# Designing a minibinder for a plasmid maintenance system killer protein

The target is the plasmid maintenance system killer protein from the Parcubacteria group.

Target sequence: MEISFKNEKLKKLCEDYHDLSREYGNKQAEKIMQRIRELQAFENLYDASKLPQLKLHPLKGNYSGCFAVNLIQPYRMIFEPLNGAVADYTTITKIKIIEPRTDYH

Starting binder sequence: NVEEIIAEFVAFADEEGDSDFATFIKIALKYLRKIKRNSSSGGDSERDRRFLERLLEILDYYLSRLRRRARRRSSQ

The predicted pose of the binder on its target:
Amino acid sequence: MEISFKNEKLKKLCEDYHDLSREYGNKQAEKIMQRIRELQAFENLYDASKLPQLKLHPLKGNYSGCFAVNLIQPYRMIFEPLNGAVADYTTITKIKIIEPRTDYH
Amino acid sequence: NVEEIIAEFVAFADEEGDSDFATFIKIALKYLRKIKRNSSSGGDSERDRRFLERLLEILDYYLSRLRRRARRRSSQ
């Protein structure tokens, strides 16, 4: 999928392992970069959802319209679709990362 | 030779306890078997082959990381 970031600062952070490690620690930084690569590799969100380790699921409340994938517990990565319909994951081919790592729920 | 790479990778992943790698292997094998089962059907096989190719790209990324960790442990 096509991956963008909430802002340029976040994009630069996620592109540099050393900066990401300094922010979140080595293990979470490795997992964050792995999740980004996994999301990039697949053509749409439906194909990405076939990876059970992601625990891909839609969010509610303040993040309604967004999705989460698991990092190392209890942390999640949050992103929003830029195209398609939330009810049809095969139509989602572009996403924007909102939170590279957060303790949601 | 994919089998040799997979066997080598399984040995390293077991030492590291990486459950994500084990999951990738299981999914890749599932789709390889599905493609073989449906080889006479055609169309669905192409989508499954593309998905498997994406899985193998991710596995190659994992292999590179595990090989670097193994080299660090065996170096001084």

All structures and binding effects described here are computed predictions, not laboratory measurements.

## Helix 3 and its neighbours on helix 2

What happens when the starting binder takes R50N, F51E and Y62S, all on helix 3?

The variant is predicted to bind far worse, so the starting sequence remains the working design. Originally, binder Arg50 forms a salt bridge with target Glu43, binder Phe51 rests against target Phe42, Asp47 and Lys50, and binder Tyr62 hydrogen-bonds to target Gln34. The variant cannot be placed reliably on the target. Putting a carboxylate beside target Asp47 may be costly, but any of the replacements could be responsible.

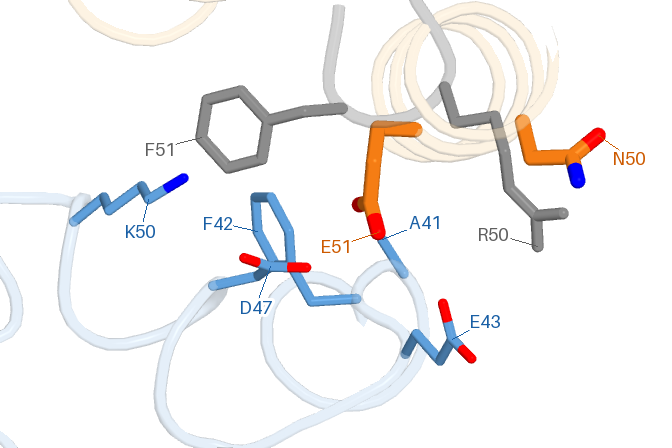
Binder F51E and R50N near target Phe42, Glu43, Asp47 and Lys50, with old side chains gray, new ones orange and target residues blue. In every panel, a dashed line is a polar contact in that particular model; some don't hold up in repeat predictions, and the text doesn't count them.

How does the binder respond to I58M and R65Y?

Both together are predicted to be tolerated, with no clear gain, and are not kept. Binder Met58 touches target Glu38, Ala41 and Phe42, as isoleucine does, and also reaches target Arg37. At binder position 65, tyrosine trades the salt bridge to target Glu30 for a hydrogen bond and packing. Binder Phe24 also meets target Phe42, and binder Arg54 pairs with target Glu43, so added contacts need not mean a better design.

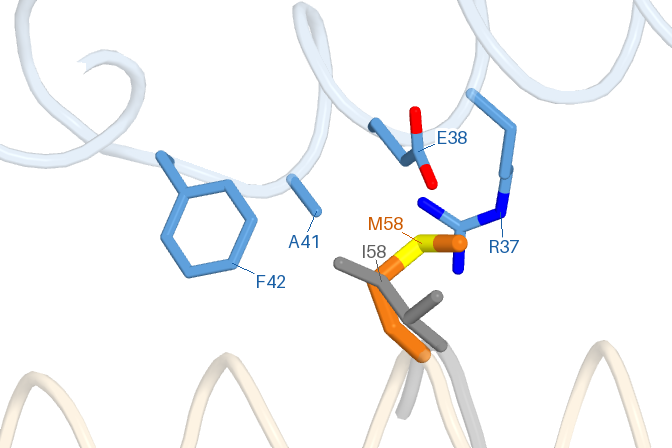
Binder I58M beside target Arg37, Glu38, Ala41 and Phe42.

What comes of combining D20Y on helix 2 with I58K on helix 3?

The predicted effect is strongly negative, and the pair is dropped. Binder Asp20 normally forms salt bridges with target Lys31 and Arg35, which neutral tyrosine cannot do. Lysine at binder position 58 would bring a charge next to the nonpolar Ala41 and Phe42 of the target. Either could explain the result, though the variant has no dependable bound structure to check.

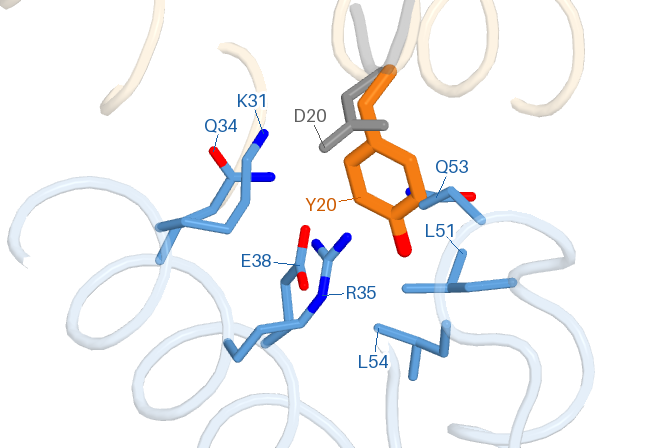
Binder D20Y, overlaid on the earlier design's pose, near target Lys31, Gln34, Arg35 and Gln53.

What do T23Q and L55W do?

They are predicted to be severely damaging and are discarded. In the working design, binder Thr23 lies against target Pro52, and binder Leu55 against target Phe42. Both replacements are larger, and tryptophan especially may crowd the interface. That remains a guess, because the variant's position on the target is uncertain.

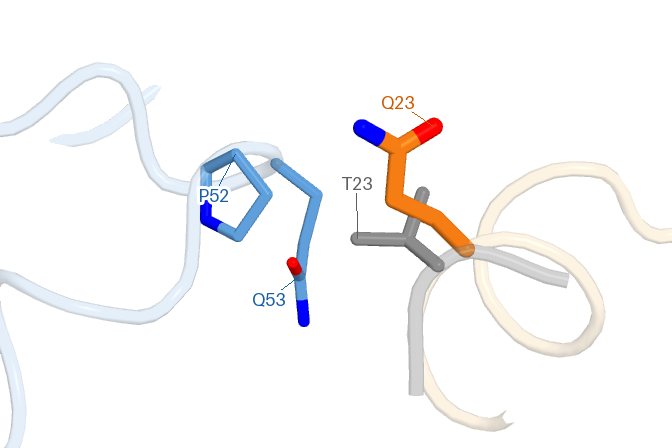
Binder T23Q next to target Pro52 and Gln53.

How do E15K, Y62L and R65K fare together?

Predicted binding is about unchanged, and the working design stays as it is. Binder position 15, on helix 1, has no lasting contact with the target in either form. Binder Leu62 and Lys65 give up their predecessors' links to target Gln34 and Glu30, respectively, and binder Leu55 leaves target Phe42. These contacts seem dispensable in this setting.

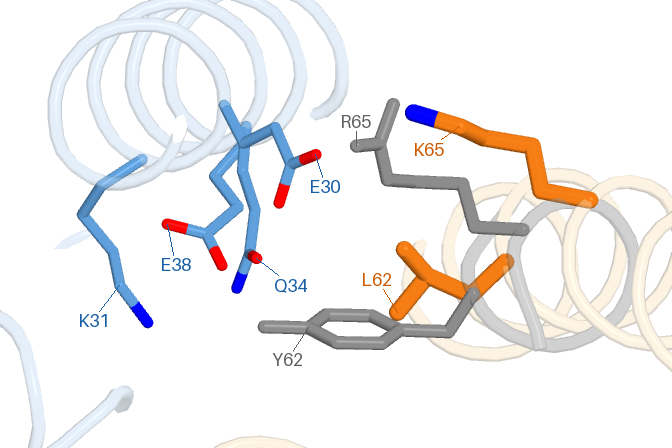
Binder Y62L and R65K near target Glu30, Lys31, Gln34 and Glu38.

What follows when D20A, R47Y and R50I remove charges from the binder?

This variant is predicted to bind much worse and is set aside. The replacements take away the salt bridges from binder Asp20 to target Lys31 and Arg35, from binder Arg47 to target Asp47, and from binder Arg50 to target Glu43. No convincing bound arrangement emerges. Charge pairing probably helps orient the helices, but this round cannot say which pair matters most.

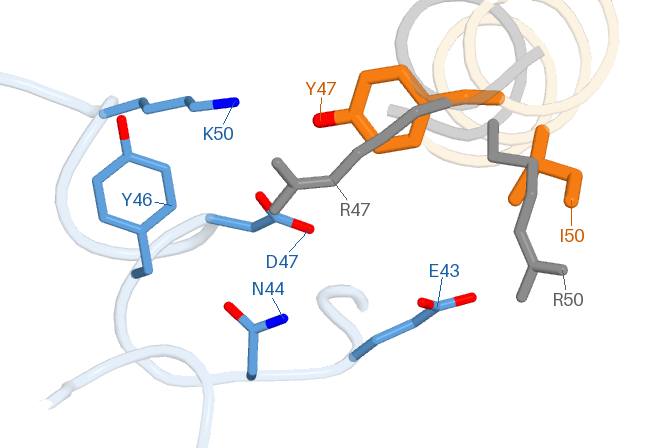
Binder R47Y and R50I, laid onto the earlier design's pose, near target Glu43, Asp47 and Lys50.

## Around target Gln53 and Phe42

What is the effect of F24S and I27L on helix 2?

The pair is predicted to be advantageous and enters the working design. Binder Phe24 leans on target Leu51, whereas the small, polar Ser24 hydrogen-bonds to target Gln53. Binder Leu27 keeps isoleucine's contact with target Leu51 but lets go of Pro52.

On helix 3, binder Tyr62 loses its hydrogen bond to target Gln34 and gains one to Gln53, while binder Leu55 and Arg65 lose their packing on target Phe42 and salt bridge to target Glu30, respectively. Giving target Gln53 polar partners may outweigh these losses, though neither replacement can be credited alone.

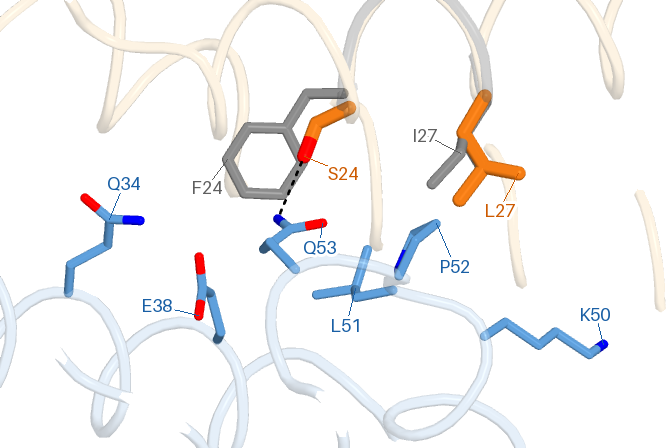
Binder F24S and I27L beside target Leu51, Pro52 and Gln53.

Where do I58V and Y62L lead from there?

The design is predicted to bind better, and both replacements are carried forward. Binder Val58 stays against target Glu38 and Phe42 but does not reach Leu51, which isoleucine touches at this stage. Binder Leu62 still packs against target Gln34, without tyrosine's hydrogen bonds to target Glu38 and Gln53. Meanwhile binder Leu55 regains target Phe42, and binder Arg65 recovers its salt bridge to target Glu30. Smaller side chains may let helix 3 settle more comfortably. Since Y62L is also part of an earlier, neutral round, any benefit from it may depend on its neighbours.

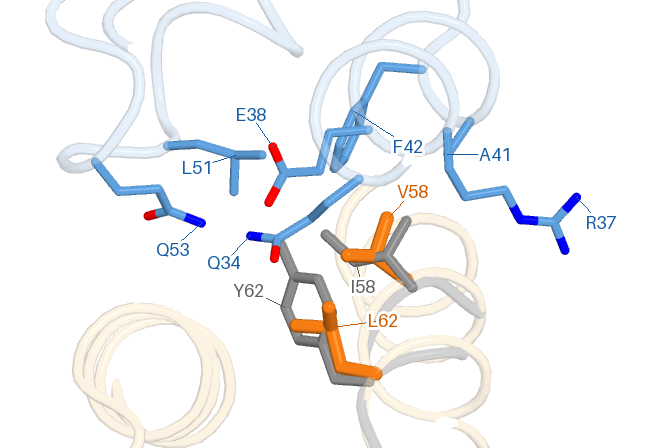
Binder I58V and Y62L among target Gln34, Glu38, Phe42, Leu51 and Gln53.

What if Y31E and R54I accompany V58I, a return to isoleucine?

The predicted effect is negative, so none is adopted. Binder Tyr31 only grazes target Lys50, and Glu31 finds no stable partner. Binder Ile54 covers target Ala41 and Phe42 much as arginine does. Binder Ile58 adds a contact with target Ala41, yet binder Leu55 again parts from target Phe42. This fits the idea that valine seats the helix better here, although the other replacements may contribute.

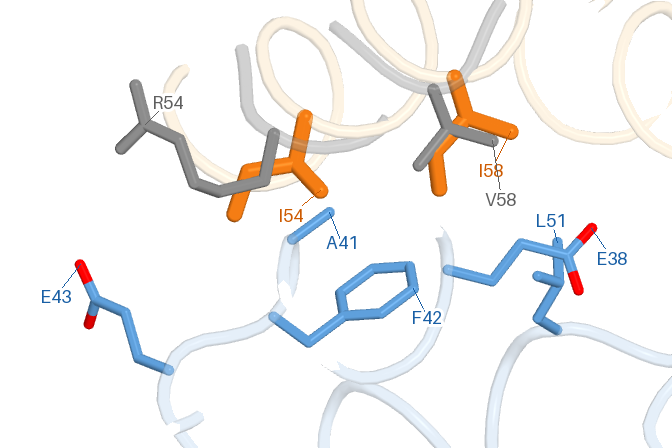
Binder V58I and R54I facing target Glu38, Ala41 and Phe42.

Does anything change with Y31I and R65I?

The pair is predicted to be tolerated, without improvement, and is not retained. Binder Ile31 loses tyrosine's faint touch on target Lys50. Binder Ile65 cannot form a salt bridge with target Glu30, but lies against it and target Gln34. Once again, a charge pair at binder position 65 looks optional.

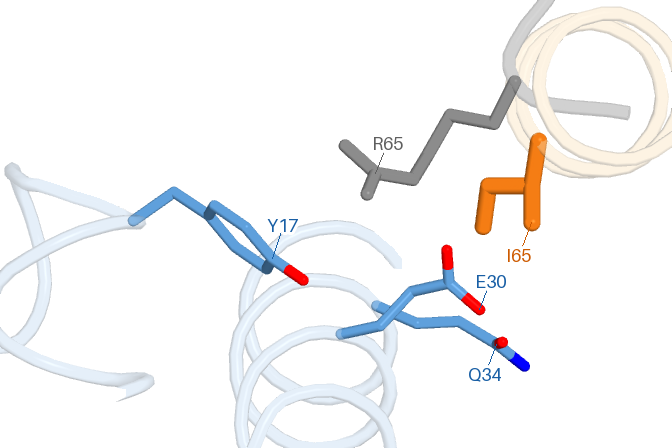
Binder R65I near target Tyr17, Glu30 and Gln34.

How does the design take R50G with F51Y?

The combination is predicted to be highly damaging, and the working design stands. Glycine removes binder Arg50's salt bridge to target Glu43 and tends to destabilize helices. Tyrosine adds a hydroxyl to the ring that sits against target Phe42, Asp47 and Lys50. With no trustworthy model of the complex, the cause is unresolved. Each round that replaces binder Arg50 has a large predicted cost, but always alongside other changes.

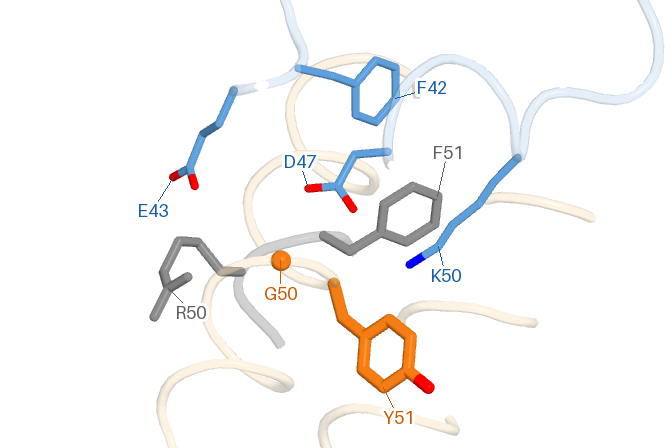
Binder F51Y and R50G, superimposed on the earlier design's pose, near target Phe42, Glu43, Asp47 and Lys50.

## Target Pro52 and the helix bearing Lys31 and Arg35

What results from I5T, T23D and S74A, one on each binder helix?

The predicted effect is positive, and all three join the working design. Binder positions 5 and 74 make no persistent target contact before or after, and binder Asp23 rests on target Pro52 just as threonine does. The gains appear elsewhere: binder Leu27 and Tyr31 pack against target Lys50, and binder Arg72 forms a salt bridge with target Glu30. The replaced residues' own contacts do not explain the improvement.

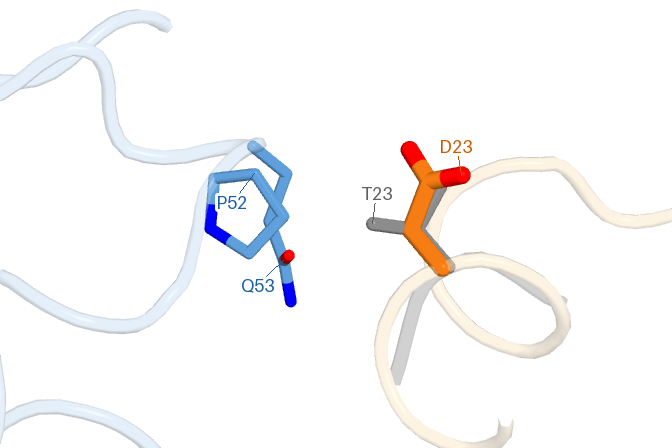
Binder T23D alongside target Pro52 and Gln53.

What happens if D20V and S24E shift a negative charge along helix 2?

The variant is predicted to bind far worse and is not kept. Binder Val20 merely brushes target Lys31 and Gln34, losing the salt bridges to target Lys31 and Arg35. Binder Glu24 preserves the hydrogen bond to target Gln53 but sits near the like-charged target Glu38. Binder Leu27 and Val58 also lose their packing on target Lys50 and Phe42, respectively, and binder Tyr31 loses a hydrogen bond to that lysine. An acid one turn along is apparently no substitute for the original.

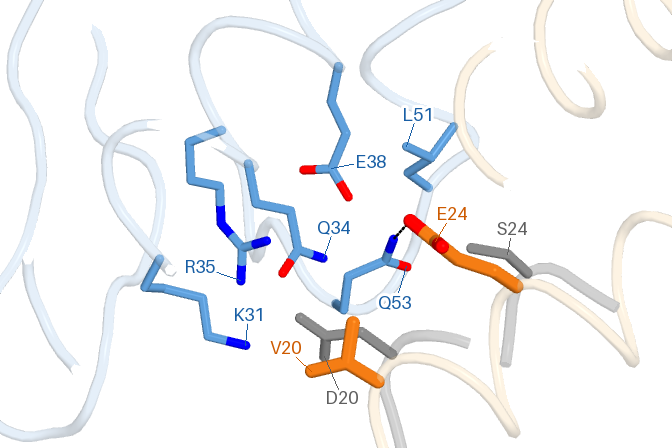
Binder D20V and S24E near target Lys31, Arg35, Glu38 and Gln53.

What difference do S64E and R65K make?

Their predicted effect is about neutral, and neither is taken up. Binder position 64 has no steady partner on the target with either side chain. Binder Arg65 by now only skims target Glu30, and Lys65 instead hydrogen-bonds to target Gln34, to no evident advantage.

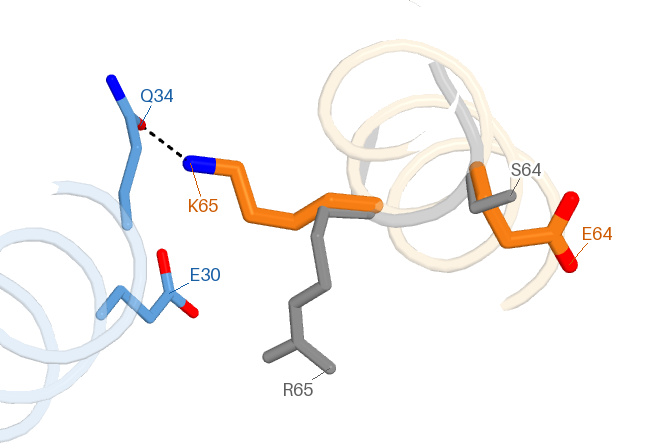
Binder R65K and S64E with target Glu30 and Gln34.

How does the binder fare with L27I and L62F?

It is predicted to bind worse, so both leucines stay. Binder Ile27 touches target Pro52 in place of Lys50 and Leu51, showing how differently two isomers can pack. Binder Phe62 keeps the contact with target Gln34, while binder Arg72 loses its salt bridge to target Glu30. Either the altered branching or the bulkier ring could be disturbing the fit.

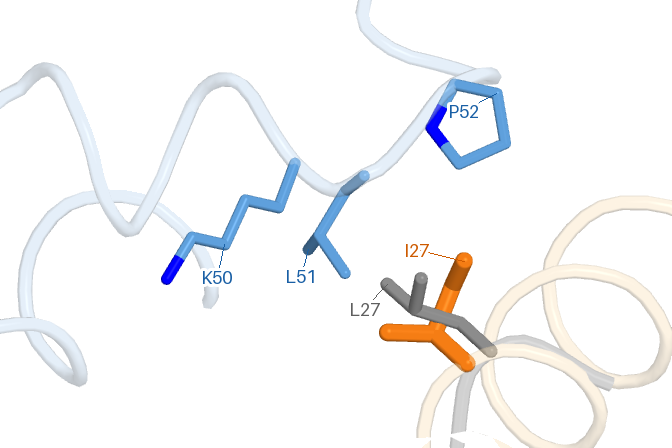
Binder L27I beside target Lys50, Leu51 and Pro52.

What does D20E do in company with E57P?

The pair is predicted to be damaging and is left out. Binder Glu20 reproduces aspartate's contacts, including the salt bridges to target Lys31 and Arg35. Binder Pro57 loses only a marginal contact with target Arg37, but proline lacks the backbone hydrogen-bond donor that a helix relies on. Farther along, binder Arg65 gains a hydrogen bond to target Gln34 while nearing the like-charged target Lys31, and binder Arg72 no longer pairs with target Glu30. A distorted helix 3 is plausible, though the longer acid may share the blame.

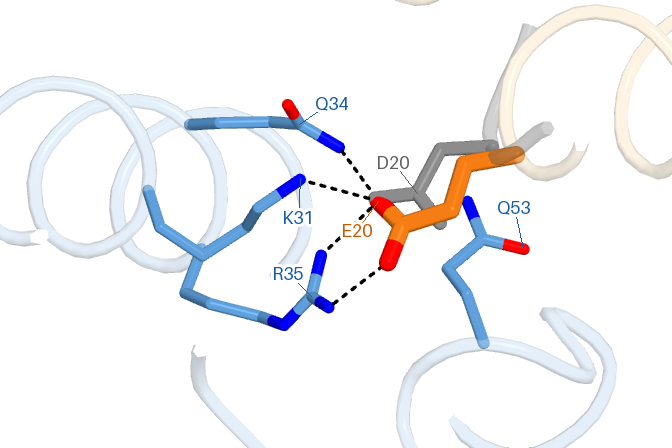
Binder D20E among target Lys31, Gln34, Arg35 and Gln53.

## The interface as a whole

Which design comes out best?

It carries I5T, T23D, F24S, I27L, I58V, Y62L and S74A. It is predicted to bind far better than the starting design, and its interface is modelled with confidence.

Final binder sequence: NVEETIAEFVAFADEEGDSDFADSIKLALKYLRKIKRNSSSGGDSERDRRFLERLLEVLDYLLSRLRRRARRRASQ

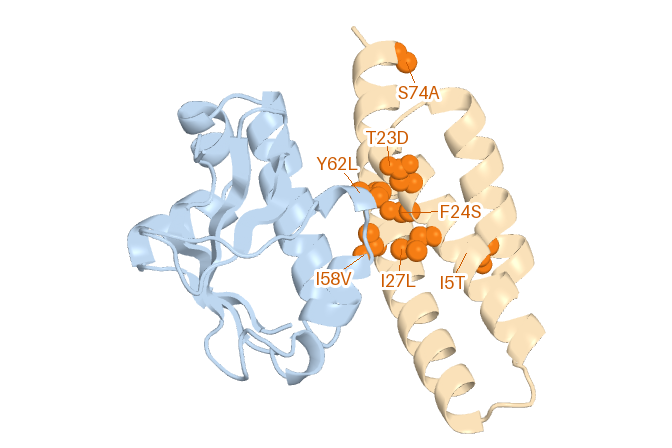
The final complex, with the target pale blue, the binder pale orange and side chains that differ from the start as orange spheres.

What does this target want from a binder?

On binder helix 2, the predictions favor an acid at position 20, with aspartate the best supported, to meet target Lys31 and Arg35. They also favor a small hydrogen-bonding Ser24 facing target Gln53, together with Leu27 against target Lys50 and Leu51. Binder Asp23 and Tyr31 add contacts with target Pro52 and Lys50, respectively.

On binder helix 3, they favor nonpolar Phe51, Leu55 and Val58 gathered around target Phe42, with a modestly sized Leu62 against target Gln34. Binder Arg54 packs against target Ala41 and Phe42, and binder Tyr61 against target Gln34 and Arg37. Positive charges flank this strip: binder Arg50 pairs with target Glu43, and binder Arg69 and Arg72 with target Glu30. Binder position 65 accepts varied side chains.

Because replacements always come in groups, the warnings about single positions are inferences. The predictions argue against stripping the charge from binder positions 20 or 50, putting charged or oversized side chains into the nonpolar cluster at 51, 55 and 58, adding another acid near target Glu38, and placing glycine or proline within helix 3.